The target is the sensor histidine kinase YpdA from a Spirochaetia bacterium, and the binder is a 94-residue minibinder.

Target sequence: MQLAKDFITLESEFENINAYMAIEQARFGDKIAVQYEIEGDTSFLIPPLILQPLVENAVKHGLQKSLHPGSVVITARIEQDEASLCIADNGVGMEEAVLATIYGESHGLDNVNQRLINLYGSEYSLRIESKVGEGTKVWLRIPCNTES

Starting binder, the first current lead: DVLEIRIRARYRGRELEQIIRIRLSDDPRVRDRQQRLFRRLLAQTVRAFALIDVEPIIVEVRDDEGFPPVVVEVRDGRLRIRFGDEVIVIPLPR

Predicted starting complex, target first:
Amino acid sequence: MQLAKDFITLESEFENINAYMAIEQARFGDKIAVQYEIEGDTSFLIPPLILQPLVENAVKHGLQKSLHPGSVVITARIEQDEASLCIADNGVGMEEAVLATIYGESHGLDNVNQRLINLYGSEYSLRIESKVGEGTKVWLRIPCNTES
Amino acid sequence: DVLEIRIRARYRGRELEQIIRIRLSDDPRVRDRQQRLFRRLLAQTVRAFALIDVEPIIVEVRDDEGFPPVVVEVRDGRLRIRFGDEVIVIPLPR
Repeated sequence: MQLAKDFITLESEFENINAYMAIEQARFGDKIAVQYEIEGDTSFLIPPLILQPLVENAVKHGLQKSLHPGSVVITARIEQDEASLCIADNGVGMEEAVLATIYGESHGLDNVNQRLINLYGSEYSLRIESKVGEGTKVWLRIPCNTES
Repeated sequence: DVLEIRIRARYRGRELEQIIRIRLSDDPRVRDRQQRLFRRLLAQTVRAFALIDVEPIIVEVRDDEGFPPVVVEVRDGRLRIRFGDEVIVIPLPR
């Protein structure tokens, strides 16, 4: 089975993300909160496990390393031709030097980025903004999978 | 129009929180999918919160569109979640 044949709905990916978040909230209690902001048709198809690794990074590397409670905000604006998505945490953040190495190393973010580039081209690479003490935002776009 | 569900619980003296906000579509097929997603995410979260040692789970819904009332009750070691005509009963560990 090819990975591209196994595309899933954004609805299913949100359910997967929330199952993960619910477990993490149960394990770590007060350190983790989550907010979803969803607009548009959640039947939109995406490659599987694109968002969940980004959310796992936000929790494990952003929030769990922080000395105080934090949150992950998951935003989706789903249009006919494209889904615009953002995973934002208010965790520890990353220095500019660390950001520069992410795209060249085997990290969860790099794996997602390479999958997007392989599927859709370099213009669909992840956009990452991070500042130490303020957190990290990861933006991505996924074009409509129209096997037209 | 926005459907907002805010789920709160207390865990070891601190507040746990999840917020789900969906801008409901004017297309009834899309709106039905959006509302089903709300229900599933809410149930997942309430079940997870109920399985830890929490105080009462509080669910607040802001919706003019007739989303079924959500009633959460903890009694006699059981969690009871009602979504309109559906009821989920979860025994809580001692």

All structures and changes in binding described here are computed, coming from a model that scores predicted interfaces, and none has been measured.

The first candidate carries p.Leu37Phe + p.Gln44Ala, both on the binder's first helix. In the current lead, Leu37 rests against target Glu11, Phe14 and Thr42, while Gln44 hydrogen-bonds to Asn18 and to the backbone of Glu15. The candidate underperforms the current lead in silico, which therefore stays unchanged. Phe37 keeps all the old neighbors and adds target Ile38, but Ala44 only grazes Asn18. A likely reason is that alanine's short nonpolar side chain cannot replace the hydrogen bonds of glutamine.

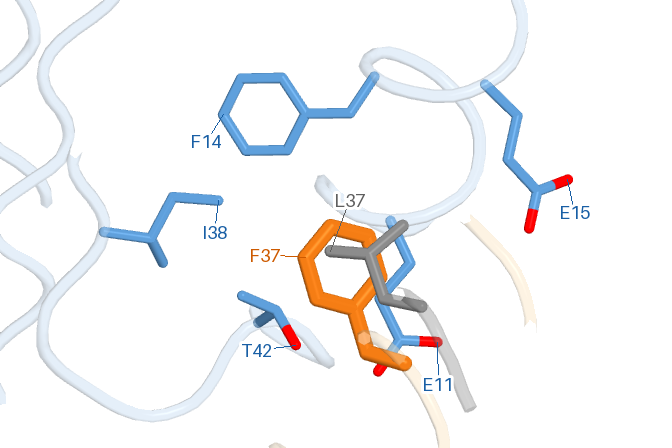
p.Leu37Phe on the binder, with the old side chain in gray, the new one in orange and target residues Glu11, Phe14, Glu15, Ile38 and Thr42 in blue. Each close-up shows one of several predicted models, with close polar atoms joined by dashes; the text follows the consensus of the predictions, so the two can differ.

The next candidate combines p.Ile20Val + p.Ile22Val + p.Gln34Leu + p.Phe49Tyr. On the binder's second strand, Ile20 lies against target Tyr36 and Ile22 against Ile38. On the helix, the Gln34 side chain hydrogen-bonds to the backbone of Gly40, and Phe49 only brushes Gln25. This set also underperforms in silico, and none of it is carried forward. Val20 still meets Tyr36 and Tyr49 gains a hydrogen bond to Gln25, but Val22 makes little contact with Ile38, and Leu34 has only marginal contacts. The loss probably reflects, at least in part, leucine's inability to hydrogen-bond through its side chain.

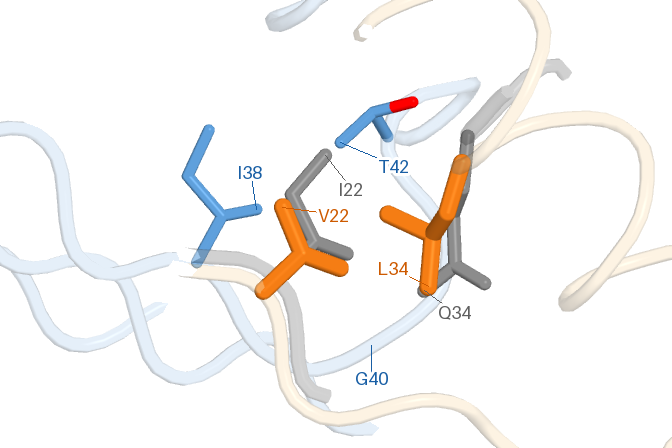
p.Gln34Leu and p.Ile22Val on the binder, shown with target residues Ile38, Gly40 and Thr42.

Another candidate tests p.Glu17Asp + p.Val30Ala + p.Leu37Glu. Glu17, on the second strand, uses its backbone to hydrogen-bond to target Gln25. Val30 sits against Asp41 near the start of the helix, and Leu37 covers Glu11, Phe14 and Thr42. The candidate underperforms the current lead by a wide margin in silico and is set aside. The model no longer places the binder with confidence, so the new contacts cannot be read. One plausible contributor is p.Leu37Glu, which puts a negative charge where leucine had met target Glu11 and Phe14.

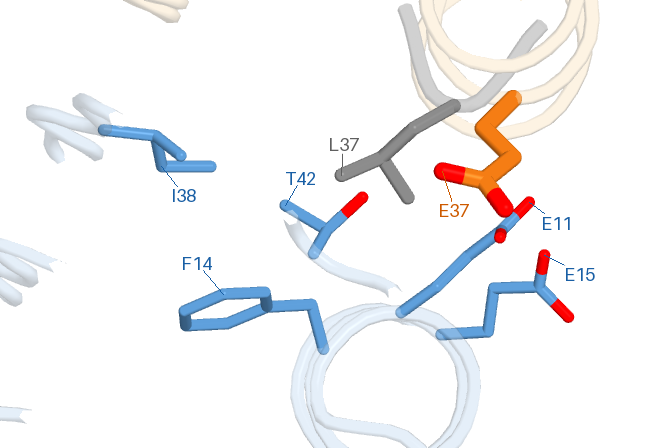
p.Leu37Glu laid onto the earlier design's pose, with target residues Glu11, Phe14, Glu15, Ile38 and Thr42.

The fourth candidate joins p.Ile22Val + p.Arg33Tyr + p.Arg40His + p.Gln44Met. Ile22 contacts target Ile38. Along the helix, Arg33 forms a salt bridge with Asp41 and touches Ser43, Arg40 forms another with Glu15, and Gln44 hydrogen-bonds to Asn18 and the Glu15 backbone. In silico the candidate falls far below the current lead, which is retained. Again the predicted placement is too uncertain to describe replacement contacts. The loss of Arg33's positive charge opposite Asp41 may contribute, since tyrosine is normally neutral, but the four mutations cannot be separated.

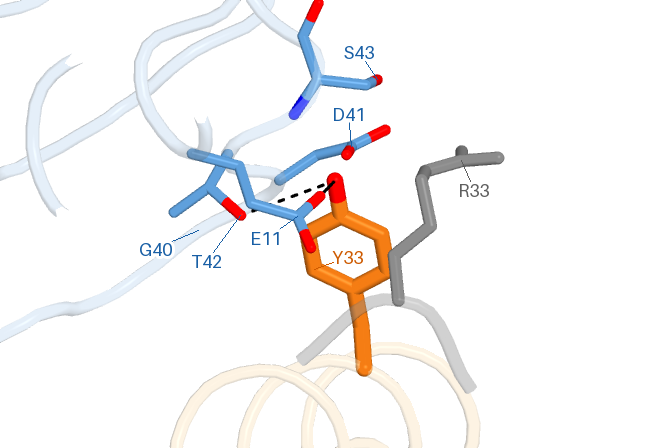
p.Arg33Tyr on the binder helix, with target residues Glu11, Gly40, Asp41, Thr42 and Ser43.

The following candidate has p.Arg21Leu + p.Val30Lys + p.Arg33Leu + p.Arg40His. Arg21 pairs through its backbone with target Tyr36 and Ile38, strand against strand. Val30 lies against Asp41, while Arg33 and Arg40 form their salt bridges with Asp41 and Glu15. This candidate strongly underperforms in silico, leaving the current lead in place. No reliable interface emerges from the model. Replacing Arg33 with uncharged leucine removes one ionic partner for Asp41, which may weaken the predicted binding, although Lys30 brings a new positive charge to the same region.

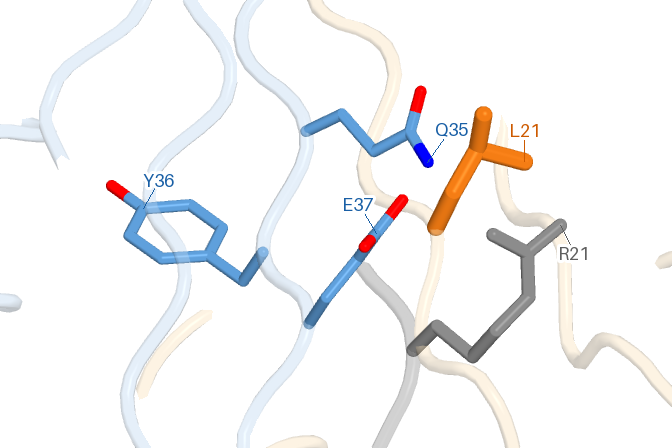
p.Arg21Leu on the binder strand, with target residues Gln35, Tyr36 and Glu37.

Two neighboring helix positions change in p.Arg33Asn + p.Gln34Tyr. Arg33 forms the salt bridge with target Asp41 and also touches Ser43; Gln34 reaches the backbone of Gly40 with a side-chain hydrogen bond. The pair underperforms the current lead heavily in silico, and neither mutation is kept. The candidate has no dependable predicted placement, so what Asn33 and Tyr34 would touch is unknown. Asparagine is polar but uncharged, so the lost charge pairing with Asp41 is a reasonable suspect.

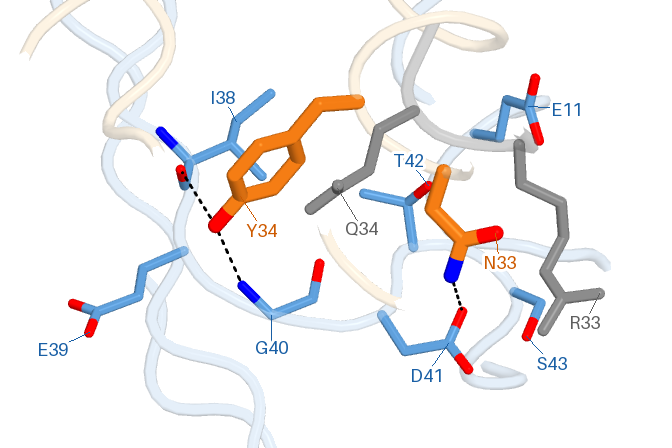
p.Arg33Asn and p.Gln34Tyr on the binder, with target residues Glu11, Ile38, Glu39, Gly40, Asp41, Thr42 and Ser43.

The seventh candidate brings p.Glu17Asn + p.Ala48Ile + p.Phe49Trp. The backbone of Glu17 hydrogen-bonds to target Gln25, while Ala48 and Phe49, further along the helix, have only marginal contacts with Ala22 and Gln25 respectively. The candidate outperforms in silico, and all three mutations enter the current lead. Ile48 now covers target Ala19 and Ala22. Trp49 lies against Ala22 and Gln25, and its side chain hydrogen-bonds to the Ala22 backbone. Asn17 keeps the Gln25 contact and adds backbone pairing with Val34. The larger nonpolar surface at 48 and 49 probably helps, though the mutations are not tested singly.

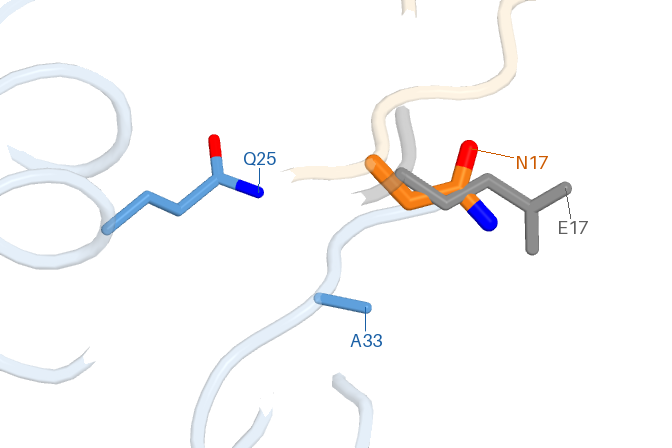
p.Glu17Asn on the binder strand, with target residues Gln25 and Ala33.

From this new lead comes p.Leu16Thr + p.Ile22Gly + p.Leu41Arg + p.Gln44Arg. Leu16 lies against target Gln25, Ala26 and Gly29, and Ile22 against Ile38. Leu41 contacts Glu15 and Asn18, while Gln44 hydrogen-bonds to Asn18 and to the backbones of Glu15 and Ala19. The candidate is far inferior in silico, so the lead stands. The model gives no trustworthy new contacts. Glycine's lack of a side chain would leave Ile38 less covered, one possible part of a loss shared among four mutations.

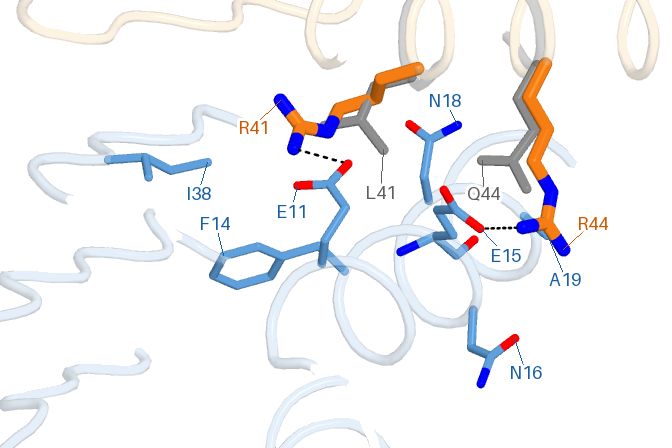
p.Gln44Arg and p.Leu41Arg on the binder helix, with target residues Glu11, Phe14, Glu15, Asn16, Asn18, Ala19 and Ile38.

The next candidate tries p.Asn17Met + p.Ile22Tyr + p.Ile48Val. Asn17 makes backbone contacts with target Gln25 and Val34, Ile22 meets Ile38, and Ile48 covers Ala19 and Ala22. It underperforms in silico, and the lead keeps its earlier residues. Met17 retains the backbone contact with Gln25 but not the pairing with Val34. Tyr22 still meets Ile38, whereas Val48 touches Ala22 and Ile23 and loses Ala19. Valine's smaller side chain may account for that lost contact, though not necessarily for the whole decline.

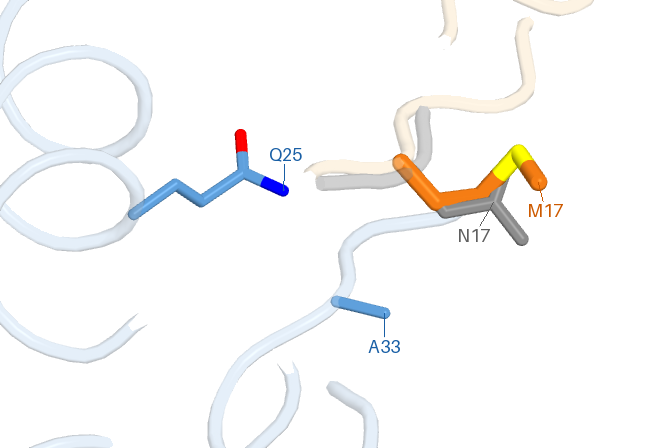
p.Asn17Met on the binder strand, with target residues Gln25 and Ala33.

Another set is p.Tyr11Phe + p.Leu16Ile + p.Arg33Phe + p.Leu37Met. Tyr11 sits against target Ala26, and Leu16 against Gln25, Ala26 and Gly29. Arg33 holds its salt bridge with Asp41, and Leu37 rests on Glu11, Phe14 and Thr42. In silico this candidate trails the current lead by a large margin and is not adopted. Here the contacts remain readable: Phe11 still meets Ala26, Ile16 loses Ala26, and Met37 exchanges Phe14 for Ile38. Phe33 touches Glu11, Thr42 and Ser43 but no longer engages Asp41, suggesting that added aromatic contact does not compensate for the missing charge pair.

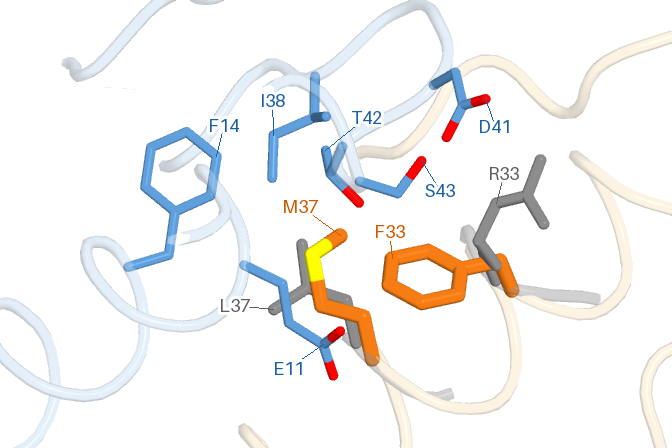
p.Leu37Met and p.Arg33Phe on the binder helix, with target residues Glu11, Phe14, Ile38, Asp41, Thr42 and Ser43.

The candidate p.Arg14Glu + p.Ile19Tyr + p.Arg36Glu alters two strand residues and one helix residue. Arg14 hydrogen-bonds to the backbone of target Arg27 and lies against Gly29. Ile19 pairs through its backbone with Val34 and Tyr36 and covers Gln35, while Arg36 forms a salt bridge with Glu11. In silico it neither outperforms nor underperforms noticeably, and the lead is unchanged. Glu14 keeps Gly29 and hydrogen-bonds to the Asp30 backbone, despite the nearby like charge of Asp30. Tyr19 preserves its predecessor's contacts, but Glu36 has no lasting target contact. The contacts do not show why the lost salt bridge carries no visible net cost.

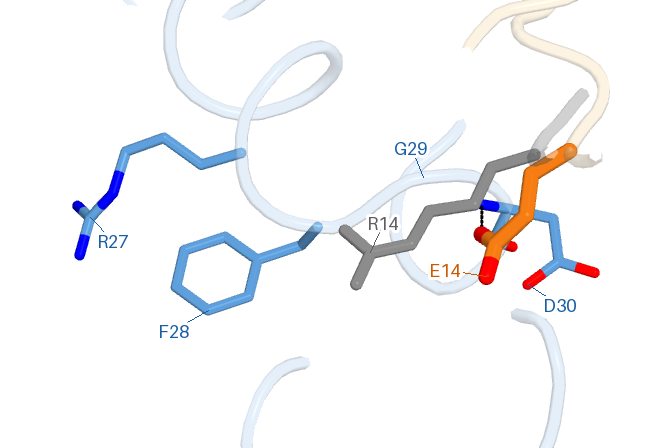
p.Arg14Glu on the binder strand, with target residues Arg27, Phe28, Gly29 and Asp30.

Next comes p.Glu15Arg + p.Leu16Ile + p.Arg33Tyr + p.Arg36Met. Binder Glu15 pairs through its backbone with target Asp30, and Leu16 contacts Gln25, Ala26 and Gly29. Arg33 and Arg36 form salt bridges with Asp41 and Glu11. The candidate underperforms severely in silico and contributes nothing to the lead. Arg15 gains a salt bridge with Asp30 and Ile16 keeps its neighbors, yet Tyr33 touches only Ser43 and Met36 scarcely meets Glu11. Losing two ionic contacts probably outweighs gaining one.

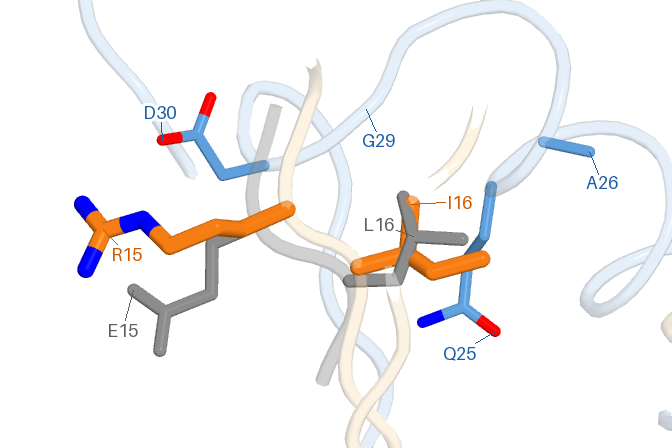
p.Leu16Ile and p.Glu15Arg on the binder strand, with target residues Gln25, Ala26, Gly29 and Asp30.

A smaller set, p.Arg14Glu + p.Asn17Glu, returns position 17 to its original residue. Arg14 contacts target Gly29 and the Arg27 backbone; Asn17 uses its own backbone to engage Gln25 and Val34. The candidate performs on a par with the current lead in silico, so no replacement is made. Glu14 again contacts Gly29 and the Asp30 backbone, while Glu17 reproduces both contacts of Asn17. Since those contacts run through the backbone, the side-chain swap at 17 may matter little.

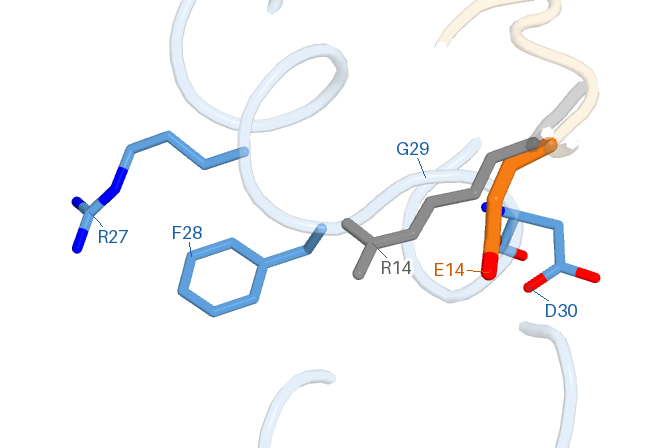
p.Arg14Glu from the pair with p.Asn17Glu, shown beside target residues Arg27, Phe28, Gly29 and Asp30.

The same strand mutation now appears with a helix mutation in p.Arg14Glu + p.Ala43Val. Arg14 has the contacts already described, and Ala43 has no lasting contact with the target. This candidate outperforms in silico, and both mutations join the current lead. Glu14 behaves as before, Val43 still does not engage the target, and binder Glu15 loses its backbone pairing with Asp30. The interface does not explain the gain. Valine's added nonpolar bulk might help within the binder itself, but p.Ala43Val is never tested alone.

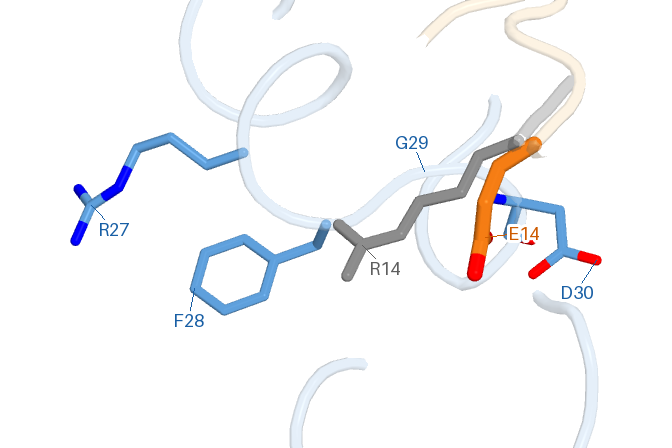
p.Arg14Glu from the pair with p.Ala43Val, shown beside target residues Arg27, Phe28, Gly29 and Asp30.

Built on that lead, p.Asn17Glu + p.Ile19Val + p.Phe38Ala + p.Val46Ala changes two strand and two helix residues. Asn17 makes backbone contacts with target Gln25 and Val34, and Ile19 pairs with Val34 and Tyr36 while covering Gln35. Phe38 and Val46 do not hold any target contact. The candidate outperforms in silico, and all four mutations are carried forward. Glu17 and Val19 maintain the existing contacts, Ala38 and Ala46 remain uninvolved, and Ile20 loses its contact with Tyr36. Nothing at the interface accounts for the improvement, and no single mutation can be credited.

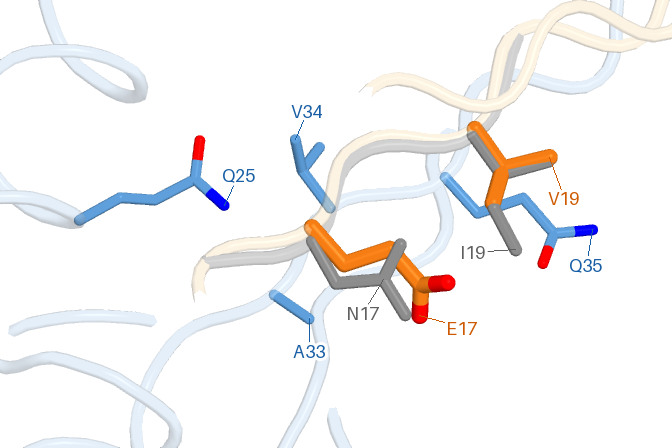
p.Ile19Val and p.Asn17Glu on the binder strand, with target residues Gln25, Ala33, Val34 and Gln35.

Against this lead stands p.Glu14Arg + p.Glu17Asp + p.Leu41Ile. Glu14 contacts target Gly29 and the Asp30 backbone, and Glu17 makes its usual backbone contacts. Leu41 covers Phe14, Glu15 and Asn18, with its backbone also hydrogen-bonding to Asn18. The result in silico is level, and the lead keeps its residues. Arg14 retains Gly29, Asp17 preserves both backbone contacts, and Ile41 keeps Asn18 but gives up Phe14 and Glu15. Restored pairing between binder Glu15 and target Asp30 may offset some of that loss.

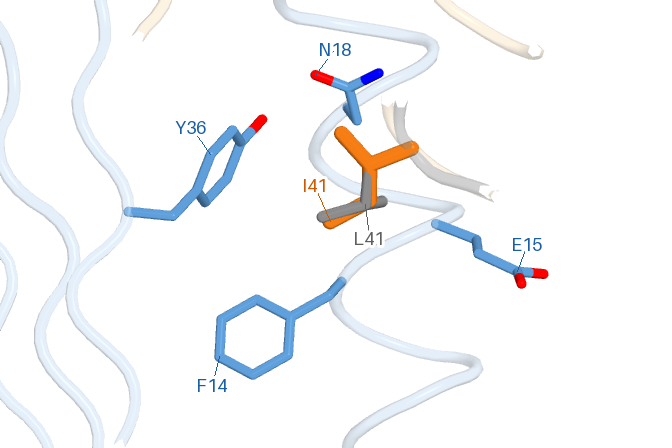
p.Leu41Ile on the binder helix, with target residues Phe14, Glu15, Asn18 and Tyr36.

The candidate p.Glu15Asp + p.Gln18Arg + p.Ile48Val changes two strand residues and one helix residue. Binder Glu15 has slight contact with target Gly29 and Asp30, Gln18 hydrogen-bonds to Asn18 and Gln25 and touches Val34, and Ile48 covers Ala19 and Ala22. It underperforms in silico, and the lead remains. Arg18 keeps those contacts and adds Met21 and Ala22, but Val48 loses Ala19, Trp49 loses its contact with Ala22, and Glu14 loses both Gly29 and the Asp30 backbone. The new arginine contacts apparently do not make up for these losses.

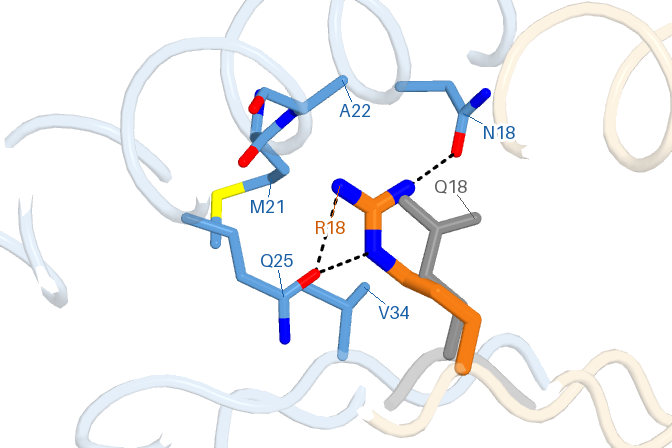
p.Gln18Arg on the binder strand, with target residues Asn18, Met21, Ala22, Gln25 and Val34.

The overall best is therefore the lead formed by p.Asn17Glu + p.Ile19Val + p.Phe38Ala + p.Val46Ala on top of the earlier accepted mutations. It strongly outperforms the starting binder in silico, and its interface is predicted with confidence. Position 17 is glutamate again, as at the start.

Final binder: DVLEIRIRARYRGEELEQVIRIRLSDDPRVRDRQQRLARRLLVQTARIWALIDVEPIIVEVRDDEGFPPVVVEVRDGRLRIRFGDEVIVIPLPR

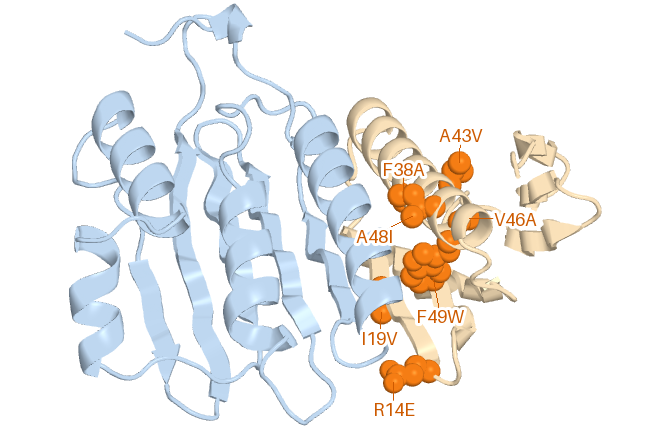
The whole final complex, with the target in pale blue, the binder in pale orange and the side chains that differ from the start as orange spheres.

The predictions favor a binder that lines a strand up beside target residues Val34 to Ile38 and lays a helix across the target's own helices. On the strand, backbone pairing at 17, 19, 21 and 23 carries much of the contact. Position 17 accepts glutamate, asparagine or aspartate in some backgrounds, and 19 accepts isoleucine or valine, with tyrosine also tolerated in one level set. Isoleucine at 22 suits target Ile38; sets with valine, tyrosine or glycine there all do worse, though never alone.

On the helix, the predictions favor arginine at 33 facing Asp41: every set that replaces it falls far behind, always with other mutations present. Arginine at 40 can pair with Glu15, and glutamine at 34 and 44 supplies hydrogen bonds. Leucine at 37 suits the patch around Glu11, Phe14 and Thr42, where phenylalanine, methionine and glutamate all come in losing sets. Further along, isoleucine at 48 and tryptophan at 49 cover Ala19, Ala22 and Gln25, and both sets that trim 48 to valine lose ground.

The predictions advise against giving up the charge opposite Asp41, placing a negative charge at 37, or trading the glutamine at 44 for alanine, methionine or arginine. Position 14 tolerates either arginine or glutamate. The gains accompanying changes at 38, 43 and 46, away from the target, suggest that residues outside the interface also deserve attention, although their separate effects remain unknown.